Fitting a Minibinder to a DUF3574 Protein

A tryptophan sits on a strand of a bacterial DUF3574 domain-containing protein, in the site chosen here for a 93-residue minibinder. All structures and binding effects below are computed estimates that no experiment has checked.

Target sequence: MTKELAEQLGARKNASTLLVLFIPSVDRYGVAIDQDAWVERALSFLGSAFGGATAFPQAKGVWRDDGRNAELVFDAPVIVNCYTSETLIEQEIDSLRAFLLEMGSETRQGAVGLVIDRDYLEIEFPLENDPHG

Starting binder sequence: GERVVFDDFNLALVDVEADDDSITVTLENLETGEEFTMTIYEEDDDDDDRTWRFYVFRDRNGDIRAVFWLPNSGSAVMLNVNTGAEQVLAPAR

In silico complex, binder last:
Amino acid sequence: MTKELAEQLGARKNASTLLVLFIPSVDRYGVAIDQDAWVERALSFLGSAFGGATAFPQAKGVWRDDGRNAELVFDAPVIVNCYTSETLIEQEIDSLRAFLLEMGSETRQGAVGLVIDRDYLEIEFPLENDPHG
Amino acid sequence: GERVVFDDFNLALVDVEADDDSITVTLENLETGEEFTMTIYEEDDDDDDRTWRFYVFRDRNGDIRAVFWLPNSGSAVMLNVNTGAEQVLAPAR
Repeated sequence: MTKELAEQLGARKNASTLLVLFIPSVDRYGVAIDQDAWVERALSFLGSAFGGATAFPQAKGVWRDDGRNAELVFDAPVIVNCYTSETLIEQEIDSLRAFLLEMGSETRQGAVGLVIDRDYLEIEFPLENDPHG
Repeated sequence: GERVVFDDFNLALVDVEADDDSITVTLENLETGEEFTMTIYEEDDDDDDRTWRFYVFRDRNGDIRAVFWLPNSGSAVMLNVNTGAEQVLAPAR
């Protein structure tokens, strides 16, 4: 049915896979980053790689990690949605990885998160000089 | 439990309650006092590790969107707080 409607509109049926990026507002030390610039970079990258993306206004977030003594953690990411396909993600996986590594490194993140369809993924950025406990 | 207020959105996260096969999130509209819930059904839950994340933002229409997900299982749901419409972002039962 959706396929027939797209043909009747002269439209191309696209994308069944959701890619979500979380653009941080602060670094791992709580110091503000240039979030607007990174949102623009993310939109430019996703537009070039996957054909488009939408950034929402800044979110307010809270999360609880029971492995961290159940302490609440607050953040204010910009959520960026991109509808794409598994095939295109596989084709662009190296460039996606490169973008995420650049963002996490340049903005001094502890981890950068993303959602692909139904999977939440984190790329960790451990400190080079990890202090002993 | 602990109540988290998001003044800019007239919204509070009132409670997150987990059991063996579901997690129920209770939210409150601070203007009306109305409470409402979202339930994520999952079968492979570790009760000792109830990690969850919650975000609220305004969409392009000015409507408030609430997102809740469980990183351990990858389950997620988004609610349009103004209309009550739910959108599954990952498998739910």

That tryptophan is the target's Trp63. The binder's fifth strand lies alongside the target's Lys60 to Arg64, joined by backbone hydrogen bonds. Each step makes replacements in the binder and compares the result with the parent sequence, the best design so far.

1. Can Arg53→Glu with Leu89→Phe out-bind the parent sequence? No, it is predicted to fall short. Arg53, on the fifth strand, packs against the target's Trp63 and Tyr120, hydrogen-bonds to that tyrosine and forms a salt bridge with its Glu122. Leu89, on the eighth strand, only grazes the target's Asp117. The variant has no reliable pose, plausibly because glutamate would face another acid.

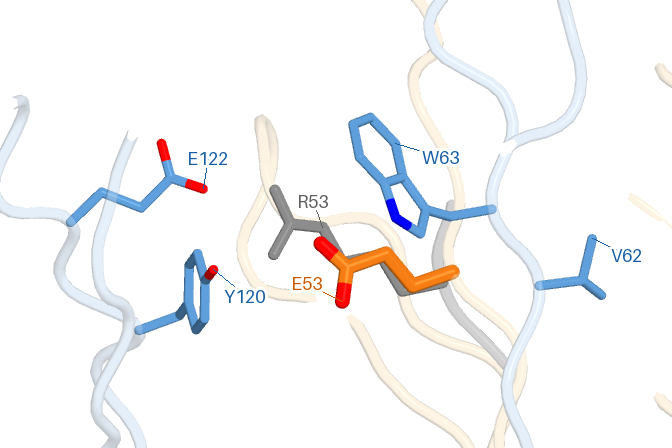
Arg53→Glu near the target's Trp63, Tyr120 and Glu122, with the old side chain gray, the new one orange and target residues blue. These views use one predicted model apiece and draw its polar contacts as dashes; the discussion ignores those that don't recur across predictions.

2. Would Leu13→Tyr with Thr51→Gln hurt the binder's grip? No, predicted binding holds steady. Leu13, on the second strand, and Thr51, in a loop, touch the target only lightly, and both new side chains merely brush its Arg64. The binder's Trp52 loses its backbone hydrogen bond to that arginine, at no evident net cost.

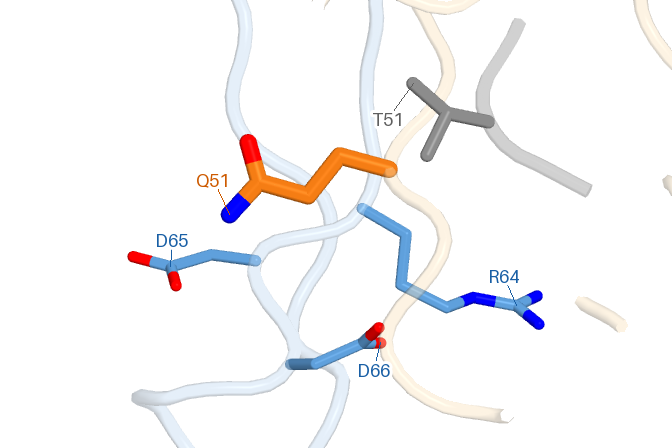
Thr51→Gln beside the target's Arg64, Asp65 and Asp66.

3. Is Thr51→Ser with Arg58→Ser a gain, a loss or neutral? A predicted gain, and both replacements are carried forward. Where threonine skims the target's loop, Ser51 hydrogen-bonds to the backbone of its Asp66. Position 58, on the fifth strand, stays in faint contact with the target's Phe56 and Pro57. The smaller hydroxyl side chain at 51 may fit the loop better, though its effect is not isolated.

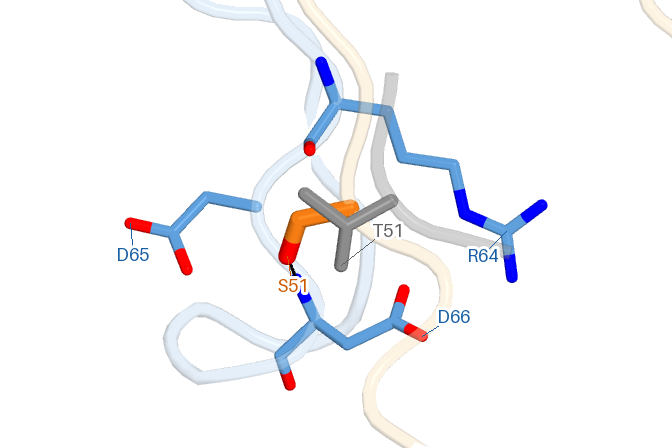
Thr51→Ser beside the target's Arg64, Asp65 and Asp66.

4. Do Glu2→Arg and Asp49→Phe leave binding intact? Yes, essentially untouched in the model, and the parent sequence stays. Of these loop residues, Arg2 packs more fully than glutamate against the target's Leu72, while Phe49 removes an acid near its Asp66 but finds no lasting contact. The binder's Arg93 also nears the target's Arg118, a repulsion that could offset any benefit.

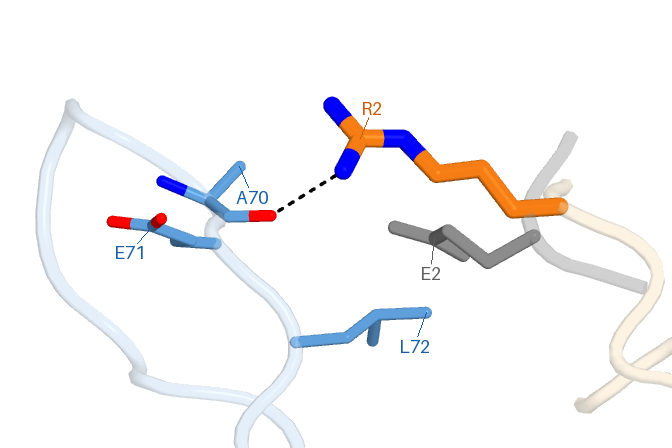
Glu2→Arg near the target's Ala70, Glu71 and Leu72.

5. How does Tyr55→Arg with Pro91→Ser stack up against the parent sequence? Far behind in predicted binding, with no dependable pose. Tyr55, midway along the fifth strand, rests on the target's Phe22, Gly61 and Pro77 and hydrogen-bonds to its Asp75. Arginine could pair with the acid but probably cannot reproduce the ring's packing. The loop residue Pro91 has only marginal contact with the target's Arg118 to lose.

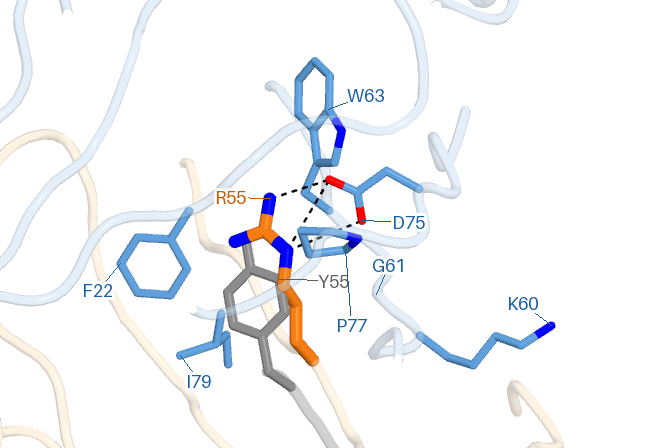
Tyr55→Arg among the target's Phe22, Gly61, Asp75 and Pro77.

6. Can Asp49→Ser with Phe54→Asn bind better than the parent sequence? No, it is predicted to fall far short, and its placement is uncertain. Phe54, on the fifth strand, meets the target's Val62 through both backbone hydrogen bonding and packing. Small, polar asparagine is a poor cover for valine and the likelier cause, since Asp49 was replaced without penalty in step 4.

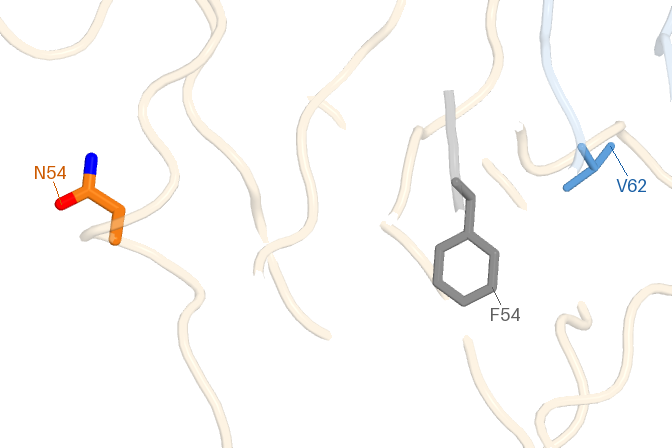
Phe54→Asn beside the target's Val62, with the variant laid onto the earlier design's pose.

7. Would Val4→Asp with Ala90→Ile loosen the binder's hold? Yes, binding is expected to weaken, and no convincing pose emerges. Val4, on the first strand, packs against the target's Phe74, whereas Ala90, on the eighth, just reaches its Arg118. Putting a charge against an aromatic face is probably costly, although the bulkier isoleucine may contribute.

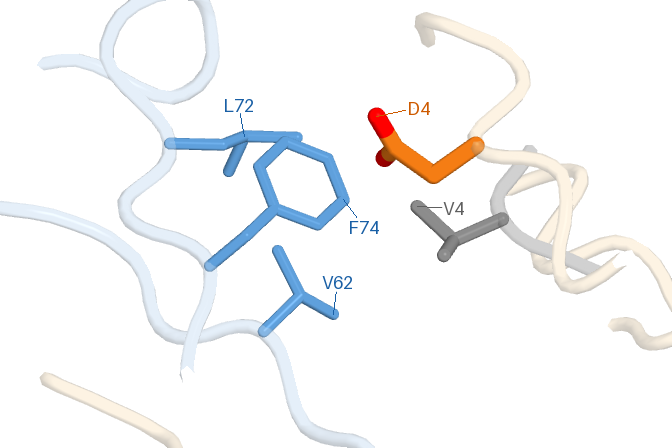
Val4→Asp near the target's Val62, Leu72 and Phe74.

8. Does Tyr55→Arg with Trp69→Arg count as a gain, a loss or neither? A large predicted loss, without a trustworthy pose. Besides the tyrosine, this removes a sixth-strand tryptophan that leans on the target's Val115, putting two charges into largely nonpolar surroundings. Both variants carrying Arg55 fare very badly, which casts suspicion on that shared replacement.

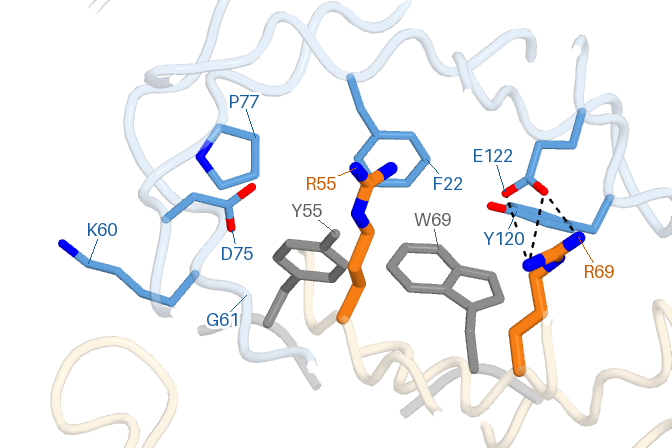
Tyr55→Arg and Trp69→Arg with the target's Phe22, Asp75, Pro77 and Tyr120.

9. Is binding preserved after Val56→Ile and Gly74→Phe? No, the model finds it impaired. Ile56, on the fifth strand, keeps valine's backbone hydrogen bond and packing with the target's Lys60. On the seventh strand, Gly74 lies lightly against the target's Arg118 and Tyr120, and phenylalanine packs on that arginine. These contacts do not explain the decline.

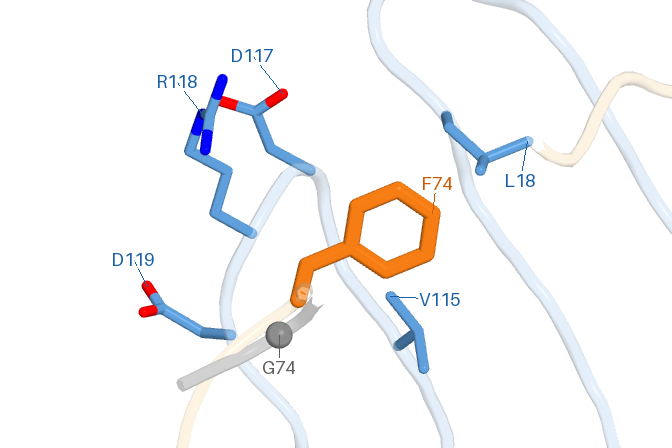
Gly74→Phe near the target's Val115, Arg118 and Asp119, with the old binder laid onto the new pose.

10. Where does Arg53→Asn with Val56→Asn stand against the parent sequence? Far behind in predicted binding, with no settled pose. Asparagine at 53 lacks the length and charge to bridge to the target's Glu122, and at 56 it offers less nonpolar surface to the target's Lys60. It also favors strands less than valine does, so the backbone pairing may suffer.

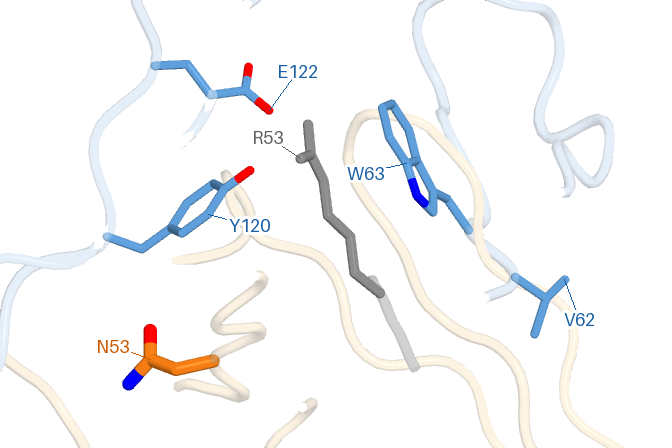
Arg53→Asn near the target's Trp63, Tyr120 and Glu122, with the variant laid onto the earlier design's pose.

11. Can Gly74→Leu with Arg93→Gln outdo the parent sequence? No, its computed binding falls short and its pose is unresolved. The terminal Arg93 has no steady contact to give up. Both bulky residues tried at 74 accompany a decline, suggesting that the binder needs a close approach beside the target's Arg118 and Tyr120.

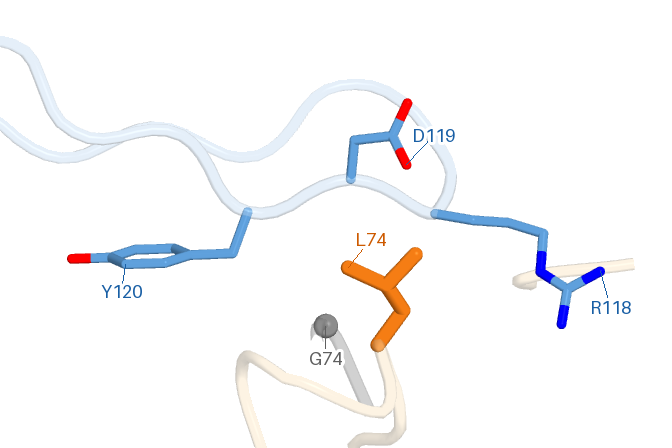
Gly74→Leu beside the target's Arg118, Asp119 and Tyr120.

12. Would Asp49→Tyr with Arg53→Tyr hurt the grip? Yes, weaker binding is predicted, with no clear pose. Tyr49 removes the like charge near the target's Asp66, but Tyr53 cannot form a salt bridge with its Glu122. Acidic, amide and aromatic residues at 53 all appear in poorer variants, so arginine's reach and positive charge probably matter.

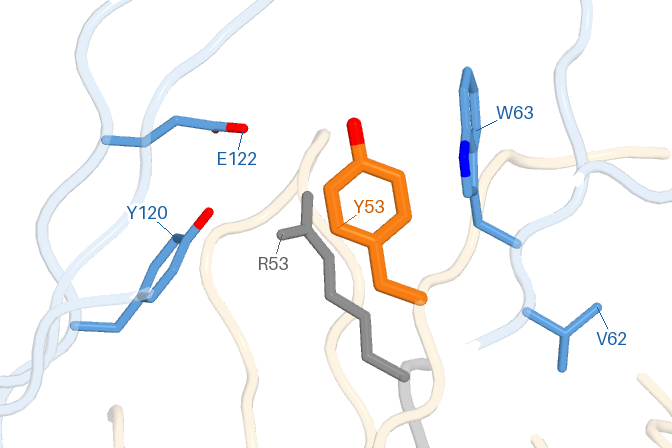
Arg53→Tyr near the target's Trp63, Tyr120 and Glu122.

13. Is Phe6→Leu with Leu89→Phe helpful, harmful or neutral? Very harmful to predicted binding, and the pose becomes uncertain. Phe6, on the first strand, spans the target's Lys60 and Val62, which leucine may be too small to cover. Leu89 only brushes the target's Arg118, but Phe89 also features in the decline at step 1, so either replacement could be responsible.

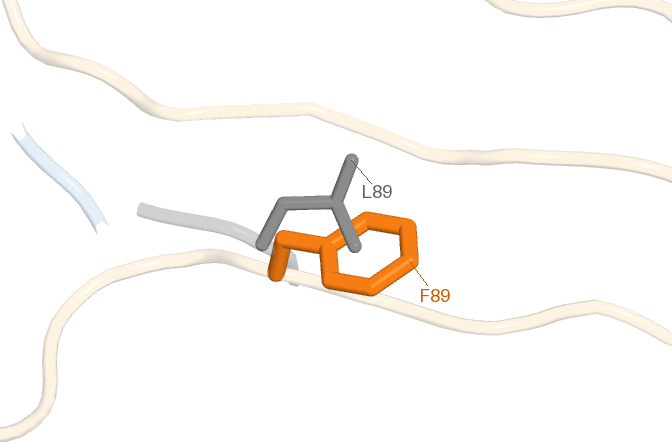
Leu89→Phe, with no target residue close enough to be drawn.

14. Do Asp49→Arg and Trp69→Leu leave binding intact? Yes, and they are predicted to improve it greatly, so both enter the parent sequence. Arg49 lightly touches the target's Asp66, swapping a like charge for an opposite one. Leu69 packs on the target's Phe22 and Tyr120 in place of tryptophan's contact with Val115, perhaps seating the binder more snugly. The gain belongs to the pair, and comes although the binder's Arg50 loses a backbone hydrogen bond to the target's Asp66.

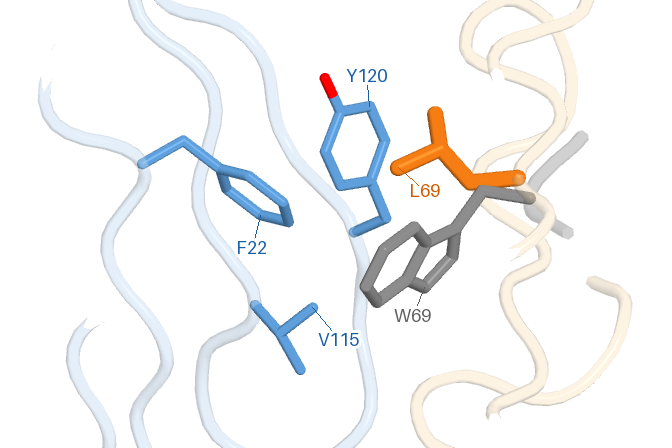
Trp69→Leu among the target's Phe22, Val115 and Tyr120.

15. How does Val56→Gln with Leu89→Tyr compare with the parent sequence? Far behind it in modelled binding. Gln56 keeps the backbone hydrogen bond to the target's Lys60 but loses the packing, while Tyr89, like leucine, only skims the target's Leu18 and Arg118. The lost packing may matter, yet it cannot be the whole story at 56, since isoleucine kept it and that variant also declined.

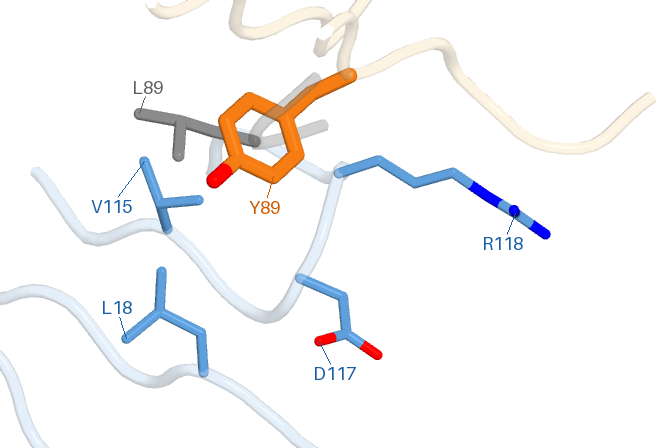
Leu89→Tyr near the target's Leu18, Val115, Asp117 and Arg118.

16. Can Leu13→Ala with Trp52→His out-bind the parent sequence? No, it is expected to fall far short, and the model cannot place it securely. Trp52 begins the fifth strand, covering the target's Val62, Trp63, Arg64 and Leu72 and pairing with the Arg64 backbone. Histidine's smaller, more polar ring probably leaves much of that surface bare. Leu13 hardly meets the target, though alanine could disturb the binder's own packing.

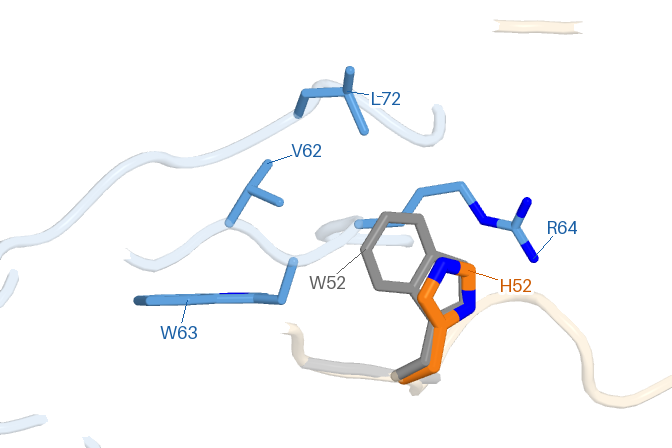
Trp52→His near the target's Val62, Trp63, Arg64 and Leu72.

17. Would Ser58→Val with Asn72→Asp weaken the hold? No, it is predicted to improve it, and both replacements are kept. Val58 grazes the target's Phe56 and Pro57 just as serine does, and the loop residue at 72 loses its faint contact with the target's Asp66. The contacts offer no explanation, but valine's preference for strands might steady the binder.

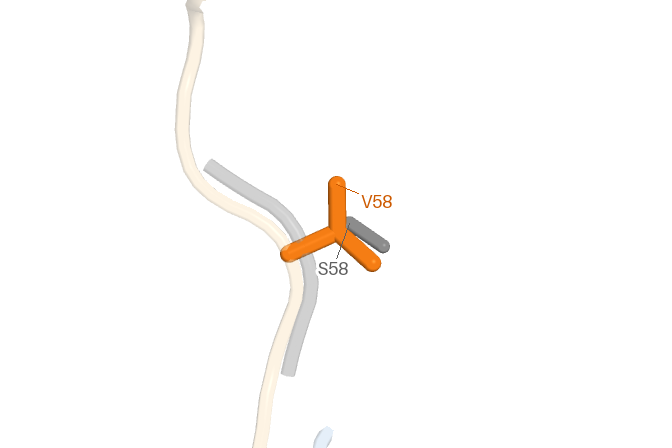
Ser58→Val, with no target residue close enough to be drawn.

18. Is Asp48→Glu with Pro71→Tyr a gain, a loss or neutral? A large predicted loss. Both sit in loops. Glu48 gives up aspartate's backbone hydrogen bond to the target's Arg68, and Tyr71 keeps proline's packing on the target's Tyr120 but loses its Glu122. The binder's Arg53 also loses a salt bridge to the target's Asp65, and its Gly74 a backbone bond to the target's Tyr120. Such scattered losses suggest altered loop geometry.

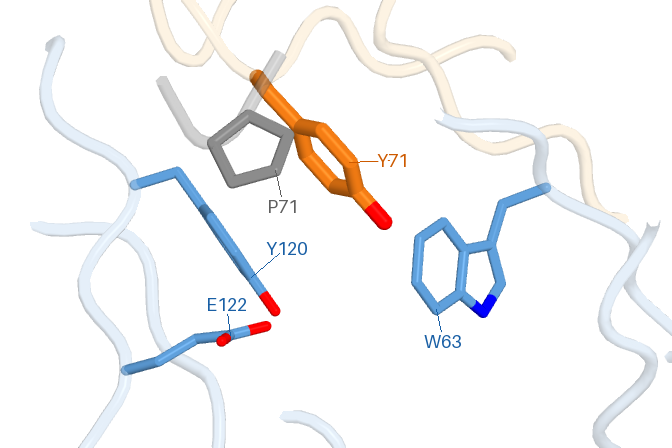
Pro71→Tyr near the target's Trp63, Tyr120 and Glu122.

The best design comes from step 17 and carries Asp49→Arg, Thr51→Ser, Arg58→Val, Trp69→Leu and Asn72→Asp. Its interface is confidently modelled, and it is predicted to bind far better than the starting design.

Final binder sequence: GERVVFDDFNLALVDVEADDDSITVTLENLETGEEFTMTIYEEDDDDDRRSWRFYVFVDRNGDIRAVFLLPDSGSAVMLNVNTGAEQVLAPAR

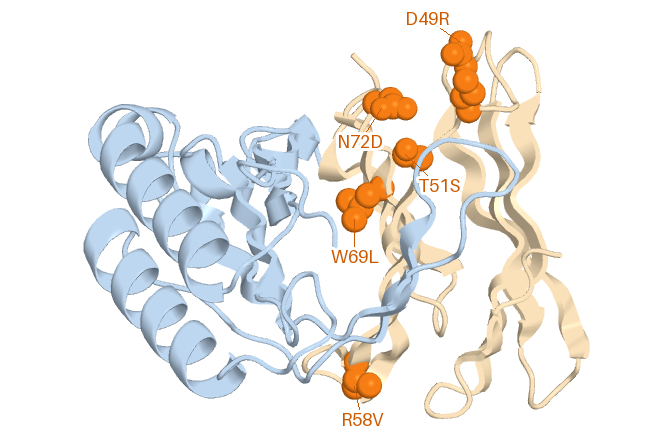
The final complex, with the target pale blue, the binder pale orange and side chains that differ from the start as orange spheres.

What does this target want from a binder? The predictions favor a strand paired with the target's Lys60 to Arg64. Along it, they favor large aromatics at binder positions 52 and 54 over the target's Val62, arginine at 53 reaching its Asp65 and Glu122, tyrosine at 55 meeting its Phe22 and Asp75, and valine at 56 against its Lys60. The binder's Val4 and Phe6 extend this nonpolar cover.

Around that strand, the models prefer leucine at binder position 69 against the target's Phe22 and Tyr120, with Pro71 and Gly74 close by. Facing the target's Asp66 loop, they favor Arg49 and Ser51 while retaining Asp48. They disfavor smaller or more polar substitutes for the central aromatics, an acid at 4, loss of the charge at 53, bulk at 74 and rings at 89. Because replacements come in pairs, each single-position preference remains an inference.